The target was ribosome-binding factor A, a bacterial protein that helps the small ribosomal subunit mature. The site spanned an exposed patch of its β-sheet, the helix near its C-terminus and a few N-terminal residues. All structures and binding effects described here were inferred by computation, and none was observed experimentally.

Target sequence: MEYKRADRVADVLQRTIAELLYRRVRDPRLTKITITGVKLSDDLRYAKVFYCMTGTVEERDQAAAALDKATPFIRREVGQRVHMKYLPTLTFLYDESFDYGEKIERLLHELRHDE

Starting binder, a 94-residue miniprotein: GENFLSFKKIDEVYEKYKNGVKNLNDFKDFLKEMGYSDKEVDLILSDAKKKFGLKGYGEPFSEEIRFPVKRLVFFFKLQAKKKRAEYLKKLAQQ

Modelled complex:
């Protein structure tokens, strides 16, 4: 099956947003964030931006608040870098799949240690 | 160990599978190409089968499973790059 346009654009958005957070965003609450995926609607108007971070519940709450505040800036910067017919709305969502991945890595570490 | 993939190979494997894991057999192939041992692959697949409530390794993923698995594929790419970077750092300290 061919690569959907929405998936191709989502891959570009993921790289662009990750770079923006690394290079342009100076809020210390956002320095530990990793962008893990983007799900773009088929009409290209809505983007769910998944992220993870290590930290306490308070640190995660502070990061979520900071992302909400930074969303208009990030969206504008994306529009300057990615030429799109419609600039999608961005919603940042914490990625629970990365917590699962880290559980798996702990199990693998135990497997290697027992050998 | 010397079984760590190069950064180029990690990227090639990721690009091949980032949108192409449709069942646990595809996930198995991805993990093997990413350099996981047979024992590690068996552990990962057994746990994932239970977590996602799958009846078998050939069962097609629903959309509710496909997207989390896509993000897991990205997670394992990042882990492979981390392991490669740690290996190179240790080599440079010798």
């Amino acid at each position: 099956m061919e690569y959907k346009r929405a998936d191709r654009v989502a891959d570009v958005l993921q790289r662009t947003i990750a770079e923006l957070l690394y290079r342009r965003v100076r809020d210390p609450r956002l320095t530990k964030i990793t962008i893990t995926g983007v799900k773009l609607s088929d009409d290209l108007r809505y983007a769910k931006v998944f992220y993870c971070m290590t930290g306490t519940v308070e640190e995660r709450d502070q990061a979520a608040a900071a992302l909400d505040k930074a969303t208009p800036f990030i969206r504008r910067e994306v529009g300057q870098r990615v030429h799109m017919k419609y600039l999608p709305t961005l919603t940042f969502l914490y990625d629970e799949s990365f917590d699962y991945g880290e559980k798996i890595e702990r199990l693998l570490h135990e497997l290697r240690h027992d050998e | 160990g010397e079984n760590f993939l190069s950064f180029k190979k990690i990227d090639e494997v990721y690009e091949k599978y980032k949108n192409g894991v449709k069942n646990l057999n595809d996930f198995k192939d991805f993990l093997k190409e990413m350099g996981y041992s047979d024992k590690e692959v068996d552990l990962i697949l057994s746990d994932a089968k239970k977590k996602f409530g799958l009846k078998g390794y050939g069962e097609p993923f629903s959309e509710e499973i496909r997207f989390p698995v896509k993000r897991l594929v990205f997670f394992f790419k990042l882990q492979a790059k981390k392991k490669r970077a740690e290996y190179l750092k240790k080599l440079a300290q010798q």

The binder's helix 3 lay along the target's C-terminal helix, against Y100, I104, L107 and L108. Its helix 4 reached from the target's sheet, around T36 and F50, to F98 and E105. Each mutant was made from, and compared with, the best design so far, called the incumbent.

## Mutant 1

With E40R, F67L and K83R, the binder was predicted to grip the target about as well as before. Binder R40 gave up a salt bridge to target R112 but hydrogen-bonded to the backbone of L108. The smaller L67 kept target K39 while losing V38 and F50, and R83 no longer formed a salt bridge with target E105. These contacts were either dispensable or compensated, and the starting design stayed the incumbent.

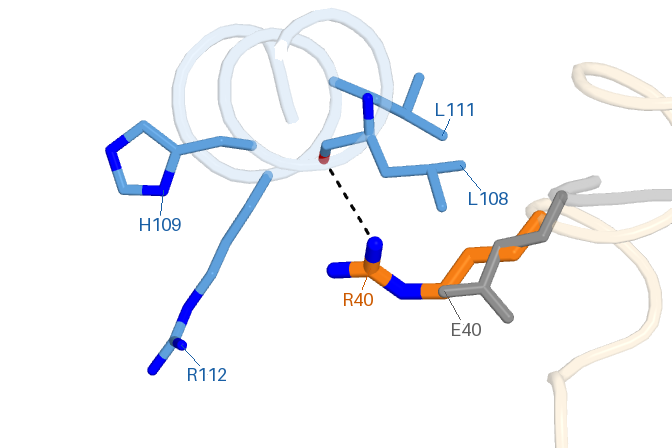
E40R near target L108 and R112, with the old side chain gray, the new one orange and target residues blue. The close-ups each come from a single predicted structure, whose polar contacts are dashed; some don't hold up in repeat predictions, and the text doesn't count them.

## Mutant 2

Given D47N, F67H and F74D, predicted binding dropped sharply. The mutant could not be placed reliably on the target, so only the old contacts offered clues. Binder D47 had paired with target K103, F67 had covered V38, K39 and F50, and F74 had rested against T36 and F98. Putting polar groups into both aromatic positions probably cost the most, since burying them means stripping away their water.

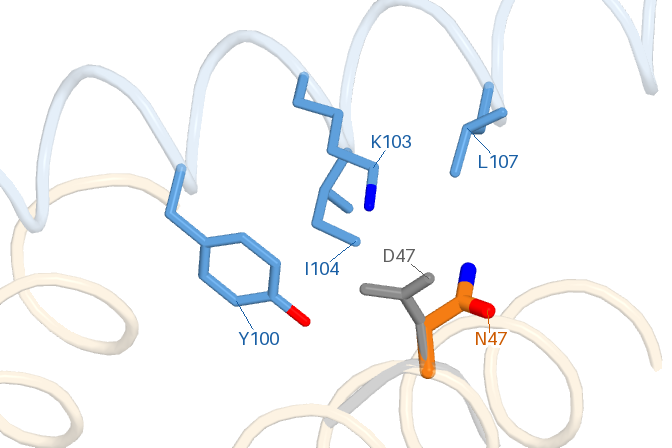
D47N, laid onto the earlier design's pose, near target Y100, K103 and I104.

## Mutant 3

The computed verdict on D47K and P68E was improved binding. Binder P68 had only grazed target S97, whereas E68 sat against it and made a hydrogen bond, a natural pairing of carboxylate and hydroxyl. K47 lost the salt bridge to target K103 but touched I104 and bonded through its backbone to Y100. Binder R71 also gained contact with target T36 and G37. Removing proline may have helped helix 4 settle, though neither mutation was tested alone. Both entered the incumbent.

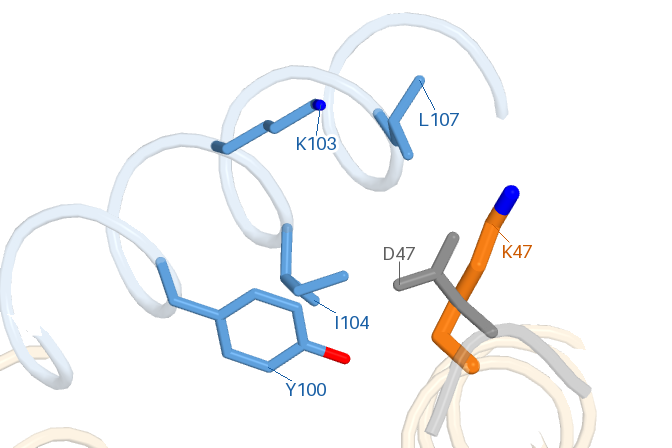
D47K near target Y100, K103, I104 and L107.

## Mutant 4

After N19Y, F74L and K83E, modelled binding deteriorated. Binder Y19 retained the contacts with target Y3 and D11, and L74 still met T36 and F98. At position 83, the charge reversal gained a salt bridge to target R112 but replaced the one to E105 with repulsion. That exchange may have been unfavorable, although the contacts identified no clear culprit.

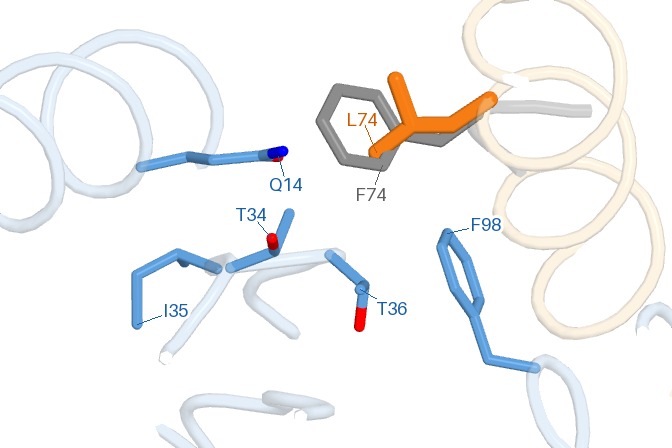
F74L near target T34, T36 and F98.

## Mutant 5

For Y36H and F74H, the prediction was much weaker binding than the incumbent's. Binder Y36 had hydrogen-bonded to target E105 and leaned on L108, but the shorter H36 lost the bond and hardly reached the leucine. H74 kept target T36 and lost F98. Histidine is aromatic, yet it was probably too small and polar to replace these rings against hydrophobic neighbors.

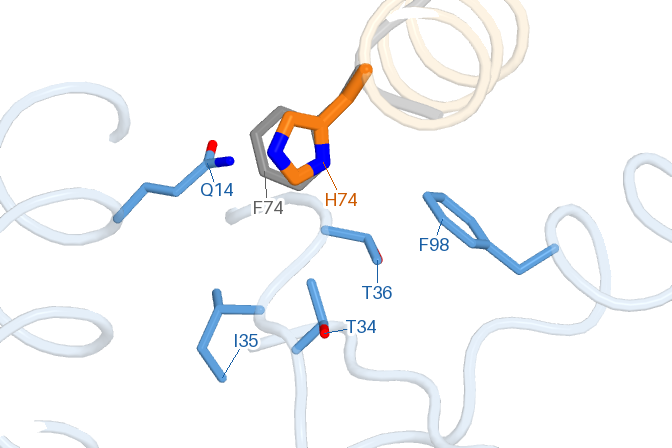
F74H near target T36 and F98.

## Mutant 6

With F76E and Q79E, the binder was expected to hold the target far less well. Binder F76 had lightly touched target I104 and E105, and the neutral Q79 had lain against E105. Both new glutamates now sat close to that same acidic residue. Repulsion among the carboxylates was the likely cause, perhaps compounded by the loss of a hydrophobic ring.

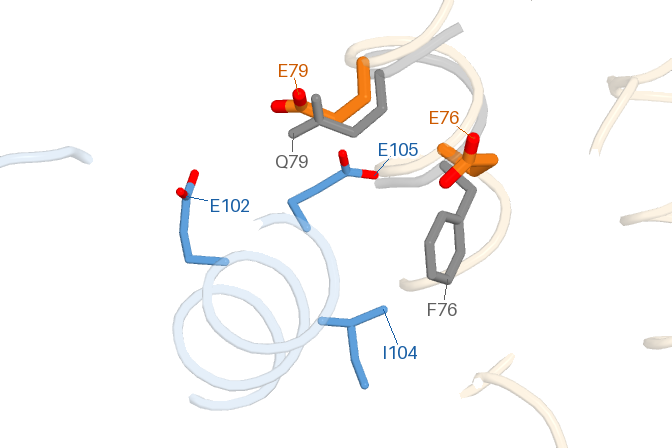
Q79E and F76E near target E102, I104 and E105.

## Mutant 7

Given F67Y and R71H, computed binding fell. Binder R71 had stretched across target T36, G37 and F50, with a salt bridge to D95 and a hydrogen bond to S97. H71 kept F50 and a hydrogen bond to D95 but lacked arginine's reach and dependable charge. Y67 retained only target K39, and binder E68 lost its bond to S97. Together, the mutations appeared to loosen the hold on the sheet.

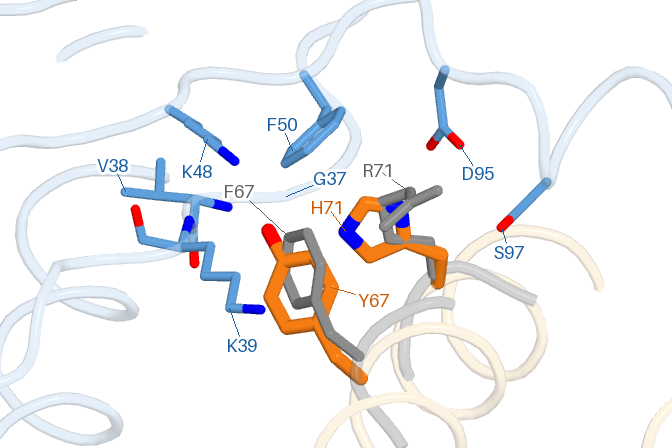
R71H and F67Y near target K39, F50, D95 and S97.

## Mutant 8

The predicted verdict on A48I and K51R was stronger binding. Binder I48 merely brushed target Y100 and I104, and R51 lay against Y100 as lysine had. Isoleucine adds hydrophobic bulk, and arginine's flat guanidinium can stack on an aromatic ring, but the contacts did not really explain the gain. Both mutations were carried forward.

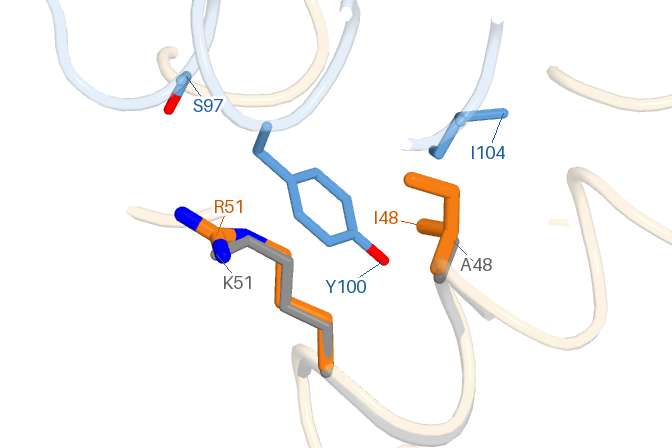
K51R and A48I near target S97, Y100 and I104.

## Mutant 9

After R51Q and F75S, predicted binding deteriorated greatly. Binder Q51 still touched target Y100, so the more visible change was at position 75. F75 had spanned target F98, G101, E102 and E105, where glycine's lack of a side chain leaves room for a ring. S75 reached only F98, and its new hydrogen bond to that backbone probably could not repay the lost burial.

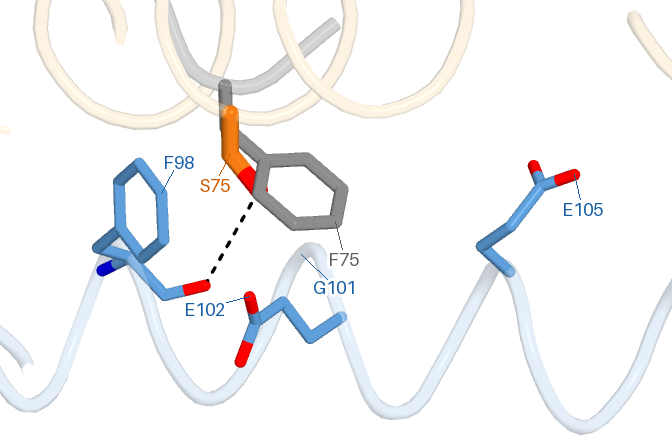
F75S near target F98, G101, E102 and E105.

## Mutant 10

For E40F, F67L and F76L, the model called binding much weaker. Binder F40 stayed on target L108 but could not pair with R112, L67 kept only target K39, and L76 fell away from I104. Binder F74 also lost target F98, and F75 lost E105. Mutant 1 had tolerated both L67 and the loss of the R112 salt bridge, so suspicion fell on the ring added at 40, the ring removed at 76, or the combination.

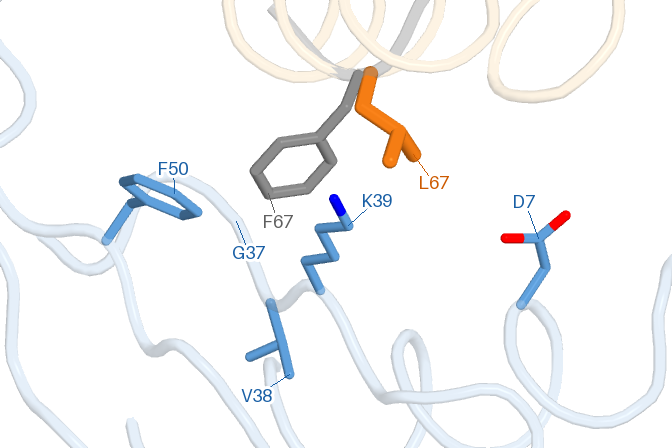
F67L near target V38, K39 and F50.

## Mutant 11

With F67Y and L78P, the binder's predicted grip was far worse. Binder Y67 gained a hydrogen bond to target D7 but again lost V38 and F50. L78 had rested against target F98, whereas P78 made no lasting contact. Proline cannot donate a backbone hydrogen bond, so it may also have distorted helix 4, which carried much of the interface.

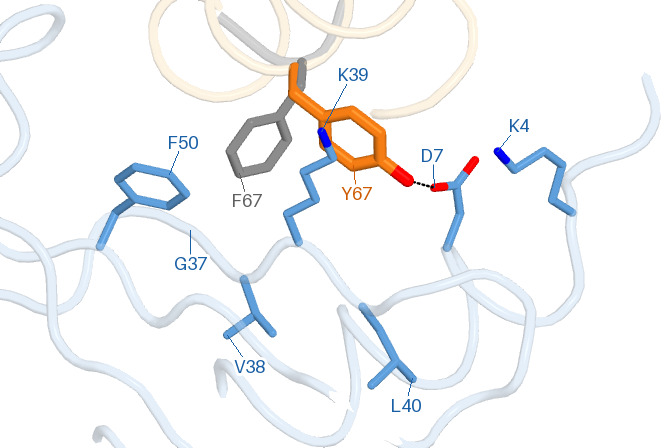
F67Y near target D7, V38, K39 and F50.

## Mutant 12

Given K47D and F74L, computed binding stayed about level, and the incumbent was retained. Binder D47 recovered its salt bridge to target K103, and L74 preserved contact with T36 and F98. Unless the effects cancelled, position 47 accepted either charge and position 74 needed hydrophobicity more than a ring. This indirectly pointed to P68E in mutant 3, and away from F74L in mutant 4.

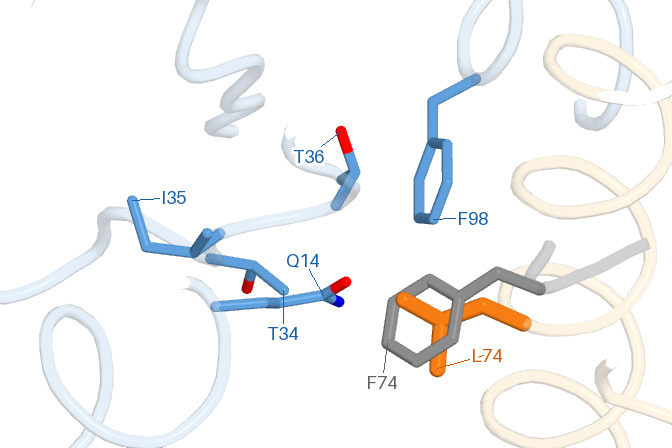
F74L near target T34, T36 and F98.

## Mutant 13

The modelled verdict on E40K and E68I was reduced binding. Binder K40 kept target L108 but lost the salt bridge to R112. I68 could not offer the side-chain hydrogen bond to target S97 and scarcely touched it. Because a positive charge at 40 had been tolerated in mutant 1, losing E68 seemed the likelier cause.

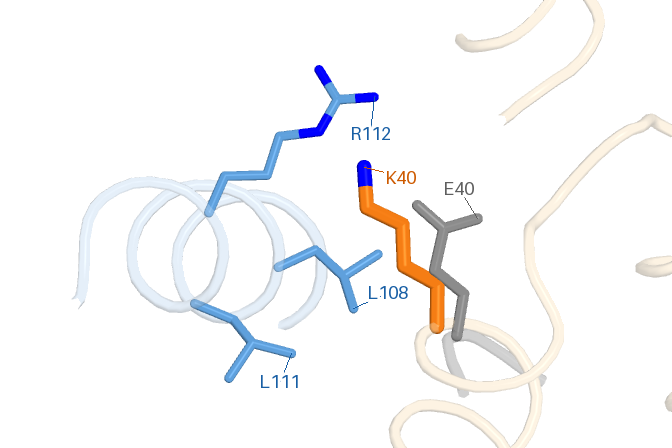
E40K near target L108, L111 and R112.

## Mutant 14

After E40S and F75T, expected binding worsened considerably. Binder S40 touched target L108 without pairing with R112. T75 reached target F98 and G101 but not E102 or E105, and binder F74 and L78 both lost F98. As in mutant 9, a small polar residue at 75 accompanied a large loss, suggesting that this ring also held its neighbors in place.

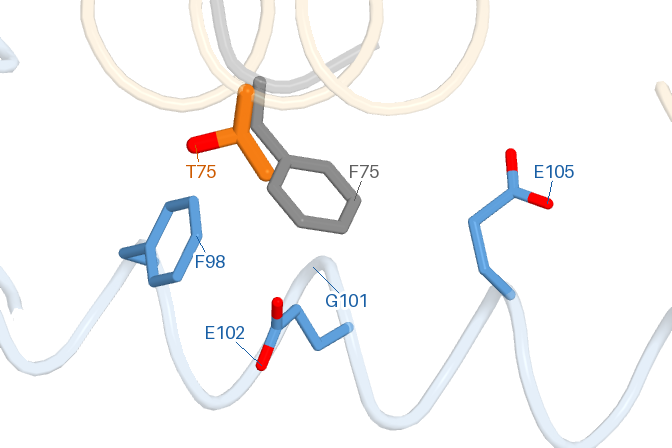
F75T near target F98, G101, E102 and E105.

## Mutant 15

For L43I and F67L, the prediction was binding comparable to the incumbent's, so neither was kept. Binder I43 retained target L108 but lost L107, and L67 again retained only target K39. New salt bridges from binder R66 and K70 to target D7 may have compensated. As in mutant 1, leucine seemed an adequate hydrophobic substitute at 67.

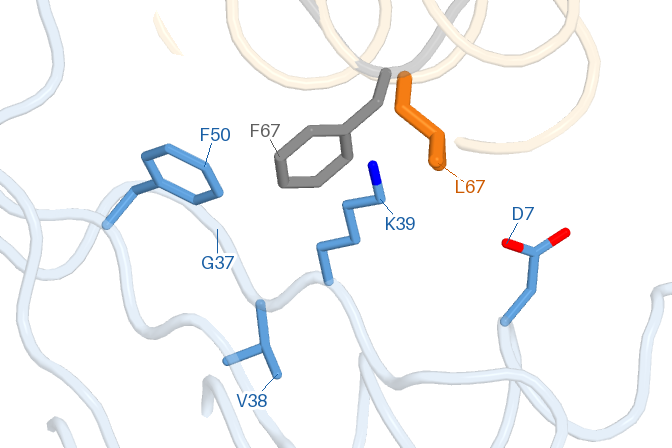
F67L near target D7, V38, K39 and F50.

## Mutant 16

With S46T, K77Y and K83R, the binder was predicted to grip the target better. Binder positions 46 and 77 had no persistent target contact before or after, and R83, like K83, sat near the similarly charged target R112. The contacts therefore left the gain unexplained, although an effect on the binder's own fold was possible. All three mutations were kept.

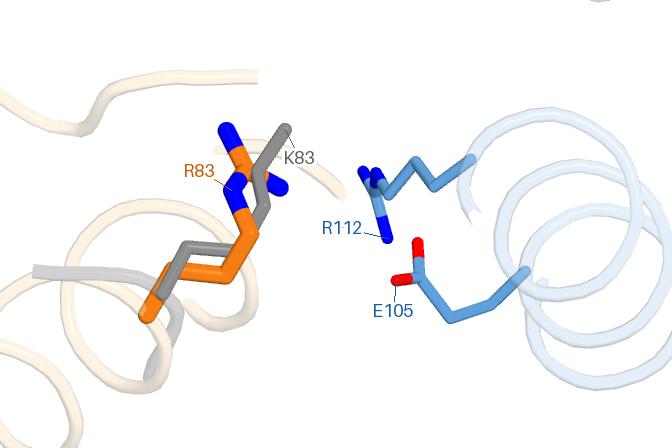
K83R near target E105 and R112.

## What the target wanted

Mutant 16 was the best design overall, and was predicted to bind far better than the starting one. It carried S46T, D47K, A48I, K51R, P68E, K77Y and K83R.

Final binder: GENFLSFKKIDEVYEKYKNGVKNLNDFKDFLKEMGYSDKEVDLILTKIKKRFGLKGYGEPFSEEIRFEVKRLVFFFYLQAKKRRAEYLKKLAQQ

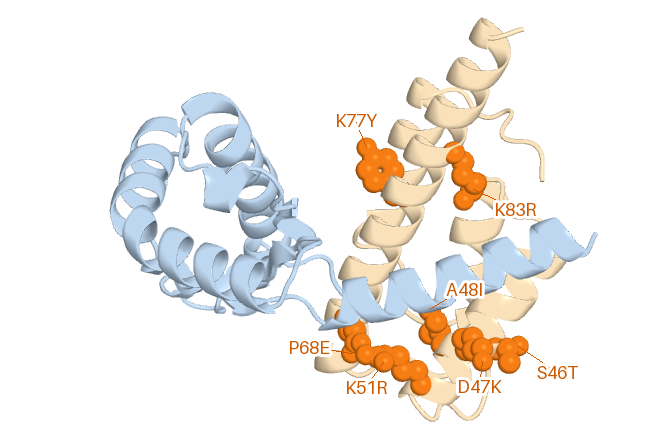
The final complex, with the target pale blue, the binder pale orange and side chains that differ from the start shown as orange spheres.

Because mutations always came in groups, each preference remained an inference. The predictions favored a hydrophobic face on binder helix 4, with F75 over target F98 and G101, L78 beside F98, and F76 against I104. Binder positions 74, at target T36 and F98, and 67, near target K39, accepted phenylalanine or leucine. Around this core, they favored the long, positive R71 reaching target D95, a hydrogen-bonding E68 at S97, and a neutral Q79 beside E105.

Along the target's C-terminal helix, the predictions favored binder Y36 and a branched hydrophobic residue at 43 against L108, with I48 and R51 together near Y100. Charge seemed less decisive at binder positions 40 and 47. The changes to avoid, on these predictions, were acidic residues near target E105, small polar residues at binder position 75, polar replacements at 67 or 74, and proline at 78 within helix 4.